The site considered here, on START domain-containing protein 10 from Strongyloidoidea, poses a problem of mixed chemistry. Hydrophobic side chains lie among acidic, basic and amide groups, so a binder must cover nonpolar surface without stranding the polar groups beside it. All structures and binding effects described here are computed rather than measured.

The target sequence is: MSTVGTNNNFNTAKKNYKEQIVSKEEVRILEDNDFEKIRNLCQDNENWKCVYDNKNSKVWTLDVSDSDFLMYRVSTIFEDIKADIVYDVLHDPVYRKKWDKYMIDSKDIGMINPNTDACYYAVGCMPPFKSRDFVMQRSWLDMGNEKFICSHSICHKDYPPFSKFIRASVFLTAYHIVQLENGCKITYVTHSDPRGKLPVWFVNRLTKIVAPGMIKKLHKYCLSYTNWKAKHQENFKPWRFPEQMLELPKINLADCEPHIYGDDLKIIDESNVNDIEKDLDSSDE

The starting design, an 85-residue minibinder, is: MDKEKVIKEVAQRVRDLGGQFLSISVFIKIFKLLRGFLELMEASDDEDEQRKILRKFLDDLFELFEERGVENYEPFEELYDKYLK

A model of the two together, with the target as the first chain:
Amino acid sequence: MSTVGTNNNFNTAKKNYKEQIVSKEEVRILEDNDFEKIRNLCQDNENWKCVYDNKNSKVWTLDVSDSDFLMYRVSTIFEDIKADIVYDVLHDPVYRKKWDKYMIDSKDIGMINPNTDACYYAVGCMPPFKSRDFVMQRSWLDMGNEKFICSHSICHKDYPPFSKFIRASVFLTAYHIVQLENGCKITYVTHSDPRGKLPVWFVNRLTKIVAPGMIKKLHKYCLSYTNWKAKHQENFKPWRFPEQMLELPKINLADCEPHIYGDDLKIIDESNVNDIEKDLDSSDE
Amino acid sequence: MDKEKVIKEVAQRVRDLGGQFLSISVFIKIFKLLRGFLELMEASDDEDEQRKILRKFLDDLFELFEERGVENYEPFEELYDKYLK
Repeated sequence: MSTVGTNNNFNTAKKNYKEQIVSKEEVRILEDNDFEKIRNLCQDNENWKCVYDNKNSKVWTLDVSDSDFLMYRVSTIFEDIKADIVYDVLHDPVYRKKWDKYMIDSKDIGMINPNTDACYYAVGCMPPFKSRDFVMQRSWLDMGNEKFICSHSICHKDYPPFSKFIRASVFLTAYHIVQLENGCKITYVTHSDPRGKLPVWFVNRLTKIVAPGMIKKLHKYCLSYTNWKAKHQENFKPWRFPEQMLELPKINLADCEPHIYGDDLKIIDESNVNDIEKDLDSSDE
Repeated sequence: MDKEKVIKEVAQRVRDLGGQFLSISVFIKIFKLLRGFLELMEASDDEDEQRKILRKFLDDLFELFEERGVENYEPFEELYDKYLK
């Protein structure tokens, strides 16, 4: 049974958000209103549907007005990790390669300003689905006890859609990290277009297996980070120290015109792809 | 005046404002002032120009603090006294 129709059951007009924070695949410096909207998305108890809840993490979905794609929210508490450590682990691109097993490739494209940069990111290792890549702006704000790491898709002329990847689009991803008396609370929000249709069993796997597993892995790598960082340029953290960001190569904004690739982005219908583990268990195929 | 030392000292004092009861709006305004300061200082090789850049940053910051009721003047007054008097 095709799973495309089940997305329509979640796309009711009753509780839709009407606005996206960033959408036109353009470089845009985030302002206070943007971060306020992200905080509200992370903390809103209204309109979100809880679809997974256990002692370690919660997952919600939200219908977005005028969008075919659900927004997802994941929340967890680390009772033994300070917000500063989580913020560093999520930012540090060298360390990210060690704990994010789905990342195939990442490249720094360049600095936009001390709190904003551009990067390339490719994800995969989820057969039989085709790998996706992204050209992203990252935008961050460190208020000490409350921290934001946000991303949205942009274009860059040196990173056109590559044939071996499907160029996906992120309307918004955001991490919201809040220091608690003991530990911190981490909330992740994502609203994206994977440029195709995905089956319900895969979405359920992401929600019930992949996301909880990534949370456990993130916690493990947060425990190890300080010792690791002491051996890997201990004082180099441009995401904390804007004066260090100024030492990094700056992008040329003329290379980032919106829609620089035209309209020939690939869309693939994978809604009928079967679960490989399920097929292997059947063994008579 | 050592440009790199001043930059680090200013940036550190702005980081130390974390944990105060400041709104996102106030933080963004402070970071905008800091970004402008950092960019101008990085581009400047003239010590007199650097002092003017620091003075304007501190004057604008104090004006913002007064307007928004922020009470954390002392660490920035120390920079004023150290480099501008």

The binder meets the target mainly through its second helix, with support from the first. Each trial makes substitutions in the running best, initially this starting design.

## Trial 1: positions 25, 28 and 39

The second helix receives arginine in place of both Ser25 and Ile28, and proline in place of Glu39. Ser25 hydrogen-bonds to target Asp32, Ile28 rests against target Asp32, Phe35 and Leu141, and Glu39 makes only glancing contact. The modelled interface deteriorates. The binder shifts, and its Arg28 leaves the hydrophobic partners for a salt bridge with target Glu31. Lost packing or helix strain from proline could be responsible.

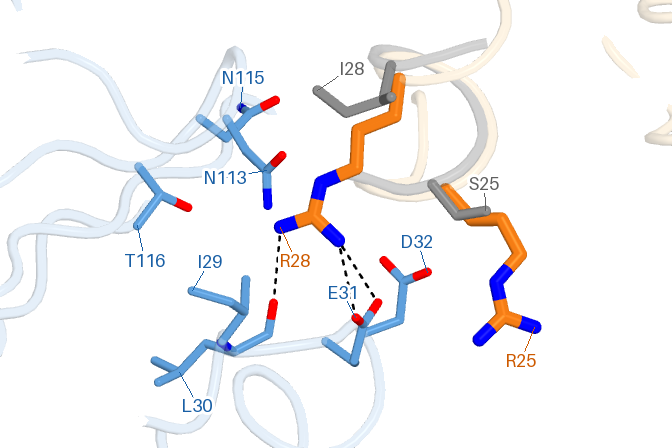
Arginine in place of Ile28 and Ser25 near target Glu31 and Asp32, with the old binder superposed on the new pose (old side chains gray, new orange, target blue). Here and below, any dashes link polar atoms that lie close in one sampled model; the discussion ignores those that don't recur across predictions.

## Trial 2: positions 15, 24 and 27

This trial puts lysine in place of Arg15, valine in place of Ile24 and tyrosine in place of Phe27. On the first helix, Arg15 touches target Phe241 and pairs with target Glu243. On the second, Ile24 sits among target Asp32, Phe35, Glu36, Arg39, Met143 and Phe148, while Phe27 touches the same methionine. The combination is predicted to be strongly deleterious. Tyr27 gains a hydrogen bond to the backbone of target Asp142, but the salt bridge disappears and valine misses target Phe35, Arg39 and Phe148. These losses probably outweigh the gain.

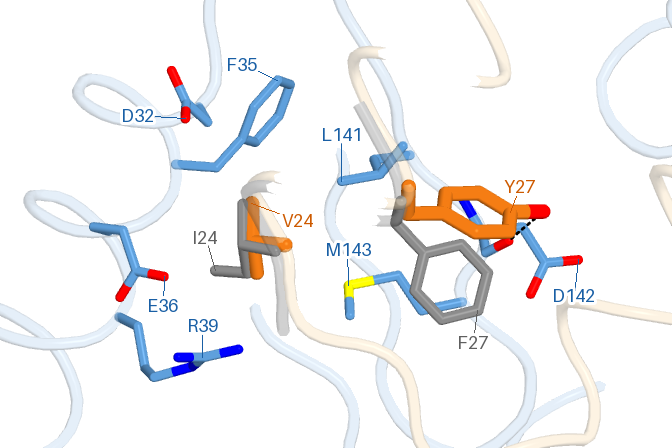
Valine in place of Ile24 and tyrosine in place of Phe27, with target Phe35, Asp142 and Met143.

## Trial 3: position 24

Proline in place of Ile24 alters that well-surrounded position alone. The modelled interface deteriorates sharply. Proline loses target Asp32 and both phenylalanines, and binder Ser25 loses its hydrogen bond. The ring probably lacks reach and may distort the backbone.

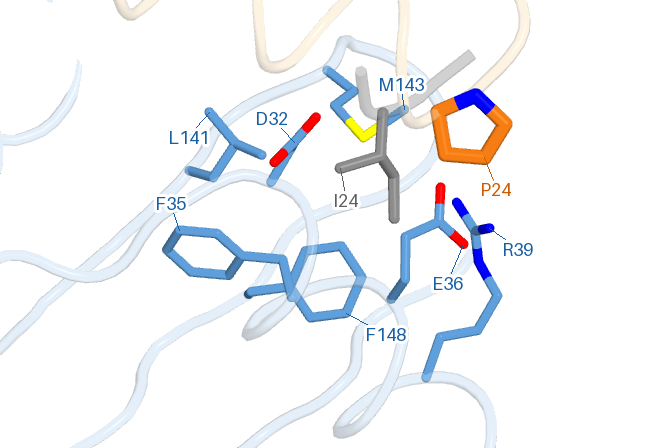
Proline in place of Ile24, with target Phe35, Met143 and Phe148.

## Trial 4: position 24

Lysine in place of Ile24 introduces charge where isoleucine touches both acidic and aromatic target residues. This is predicted to be highly deleterious, and no reliable binding arrangement emerges. Burying the charge plausibly costs more than the nearby acids repay.

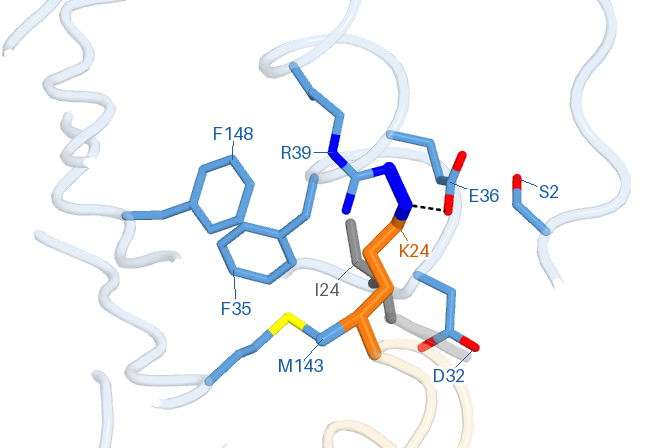
Lysine in place of Ile24, with target Asp32, Phe35 and Glu36.

## Trial 5: position 42

Aspartate in place of Glu42 shortens a second-helix side chain lying against target Leu246. The substitution is predicted to be neutral and is not kept. The contact survives and binder Leu38 adds one with target Pro114, suggesting that either acid fits.

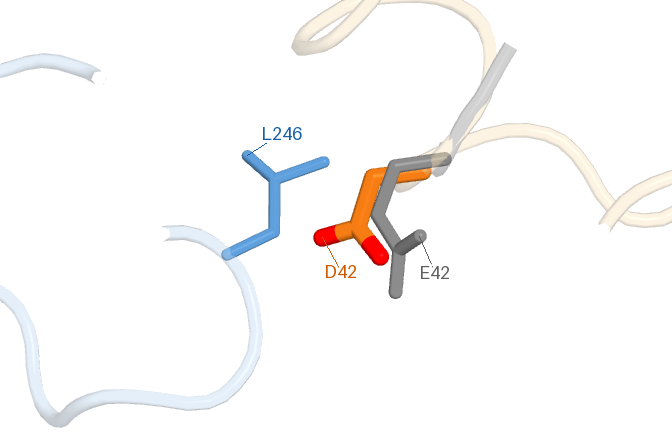
Aspartate in place of Glu42, beside target Leu246.

## Trial 6: positions 18, 19 and 27

Threonine in place of Gly18 and lysine in place of Gly19 accompany histidine in place of Phe27. Both loop glycines skim the target around Met143, which binder Phe27 contacts. The modelled interface is essentially unchanged, and the starting design stays. Histidine keeps the methionine contact, while the new loop side chains appear too weakly engaged to contribute.

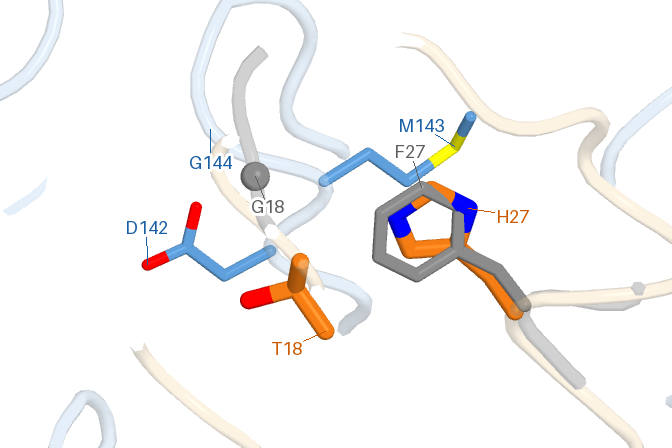
Histidine in place of Phe27 and threonine in place of Gly18, with target Asp142, Met143 and Gly144.

## Trial 7: position 35

Asparagine in place of Arg35 removes a long second-helix side chain that lies against target Asn113 and Pro114. The modelled interface improves, and this variant becomes the running best. Asn35 retains the proline contact and hydrogen-bonds to target Asn115. A short amide seems better matched to this uncharged loop.

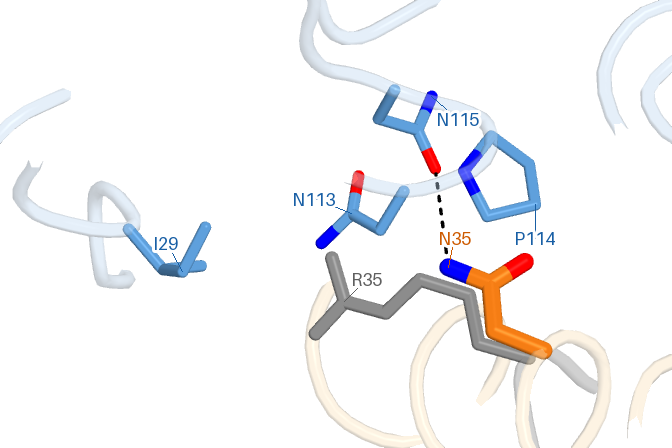
Asparagine in place of Arg35, with target Asn113, Pro114 and Asn115.

## Trial 8: position 27

Histidine in place of Phe27, the neighbour of target Met143, now appears alone. It is predicted to be neutral and is not adopted. The methionine contact persists, so either flat ring apparently suffices.

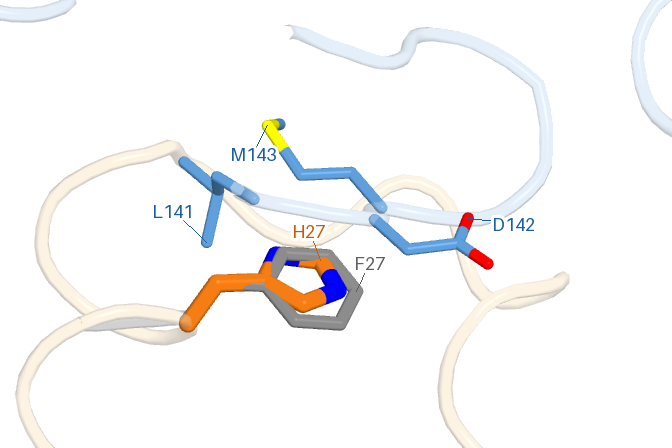
Histidine in place of Phe27, with target Leu141, Asp142 and Met143.

## Trial 9: positions 15, 25 and 32

The binder takes glutamine in place of both Arg15 and Lys32, and isoleucine in place of Ser25. The basic residues form salt bridges with target Glu243 and Glu31 respectively, and the serine bonds to target Asp32. The modelled interface deteriorates greatly. The binder cannot be placed with confidence, perhaps because these target acids lose their partners together.

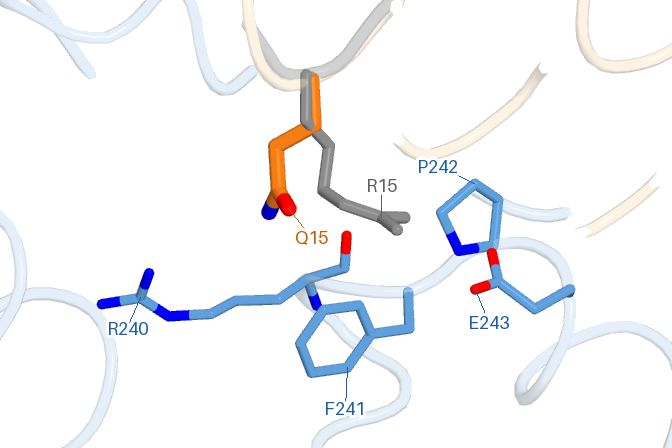
Glutamine in place of Arg15, superposed on the earlier pose, with target Phe241 and Glu243.

## Trial 10: position 24

Tyrosine in place of Ile24 brings a ring to the pocket lined by target Phe35, Met143 and Phe148. The effect is predicted to be strongly deleterious. Tyrosine keeps every partner except target Asp32, so contacts alone explain little. Its shape or hydroxyl may fit poorly.

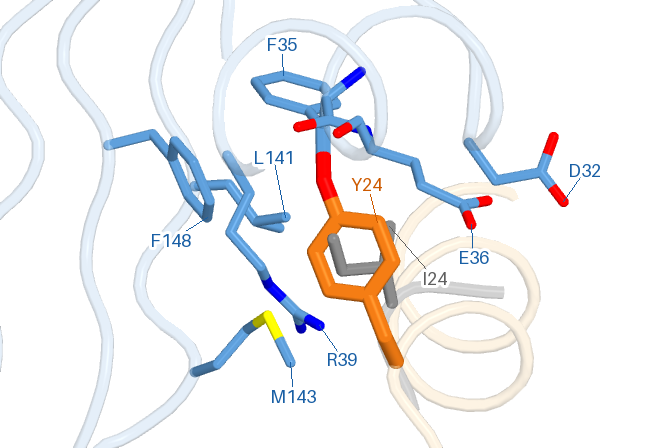
Tyrosine in place of Ile24, with target Phe35, Met143 and Phe148.

## Trial 11: positions 24, 27 and 32

Arginine in place of Ile24 joins tyrosine in place of both Phe27 and Lys32. The original residues respectively fill the pocket, touch target Met143 and pair with target Glu31. The modelled interface deteriorates severely, leaving the binder's position uncertain. Charge in the pocket is a likely contributor, as with lysine, although its effect is not isolated.

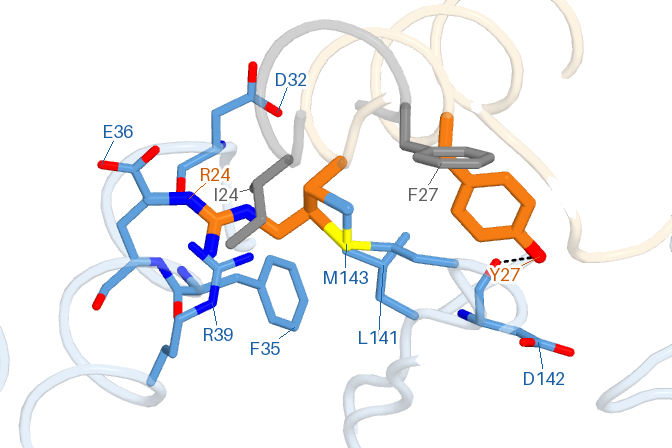
Arginine in place of Ile24 and tyrosine in place of Phe27, with target Phe35 and Met143.

## Trial 12: positions 22, 24 and 35

This variant has isoleucine in place of Leu22, alanine in place of Ile24 and methionine in place of Asn35. Leu22 grazes target Met143 from the loop, Ile24 occupies the pocket, and Asn35 bonds to target Asn115. The set is predicted to be highly deleterious. No dependable complex results, but an underfilled pocket and a missing amide are plausible causes.

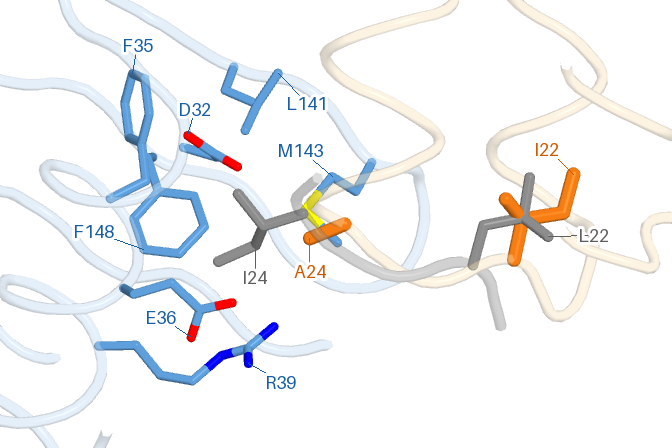
Alanine in place of Ile24 and isoleucine in place of Leu22, superposed on the earlier pose, with target Phe35, Met143 and Phe148.

## Trial 13: positions 25, 28 and 35

Arginine in place of both Ser25 and Asn35 removes hydrogen-bond partners of target Asp32 and Asn115. Leucine in place of Ile28 moves a side-chain branch beside target Glu31, Asp32, Phe35 and Leu141. The modelled interface deteriorates markedly, with no trustworthy geometry. Lost polar bonds may matter, but the substitutions cannot be disentangled.

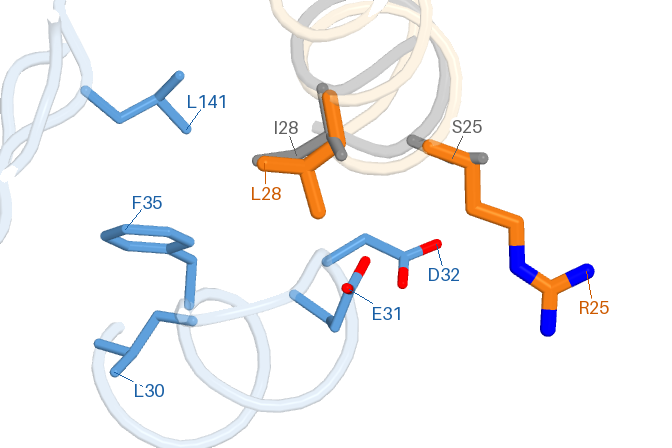
Leucine in place of Ile28 and arginine in place of Ser25, superposed on the earlier pose, with target Asp32, Phe35 and Leu141.

## Trial 14: positions 18, 27 and 31

The substitutions are asparagine in place of Gly18, histidine in place of Phe27 and glutamine in place of Phe31. Gly18 brushes the target loop around Met143, Phe27 touches that methionine, and Phe31, on the second helix, contacts target Leu141. The combination is predicted to be beneficial and becomes the running best. Asn18 hydrogen-bonds to the backbone of target Asp142 and, like His27, touches target Met143. Gln31 exchanges the leucine contact for a hydrogen bond to target Asn115. Since histidine alone is neutral, the amides are the likelier contributors, though neither is tested separately.

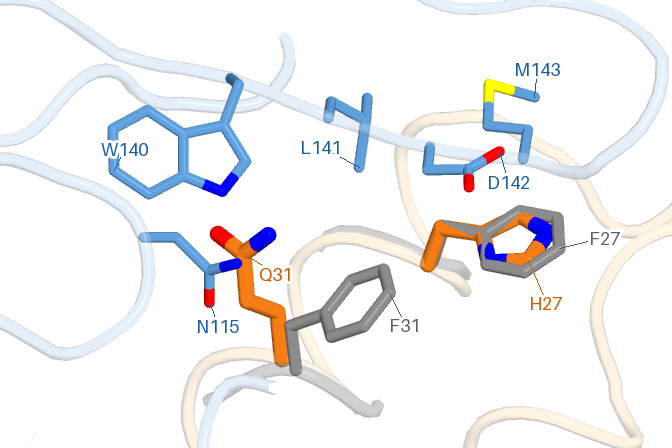
Glutamine in place of Phe31 and histidine in place of Phe27, with target Asn115, Leu141 and Met143.

## What the predictions favor

The best design overall carries Asn18, His27, Gln31 and Asn35, and its confidently modelled interface improves on the starting one. Its sequence is: MDKEKVIKEVAQRVRDLNGQFLSISVHIKIQKLLNGFLELMEASDDEDEQRKILRKFLDDLFELFEERGVENYEPFEELYDKYLK

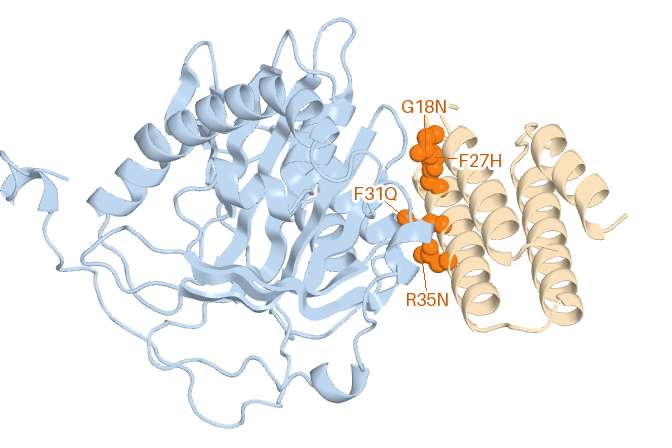
The final complex, with the target pale blue, the binder pale orange and substituted side chains as orange spheres.

The predictions favor isoleucine at binder position 24, against target Phe35, Met143 and Phe148, with binder Ile28 extending the hydrophobic contact. They also favor keeping binder Arg15, Ser25 and Lys32 opposite the target's acids, although evidence for these and Ile28 comes only from combined substitutions. Around this core, amides suit the target's polar groups: asparagine at binder position 35 and, more tentatively, glutamine at 31 and asparagine at 18. Position 27 accepts phenylalanine or histidine, and position 42 either acid. The clearest thing to avoid is replacing Ile24: proline, lysine and tyrosine are each predicted to be strongly deleterious, as are the combinations containing valine, alanine or arginine there.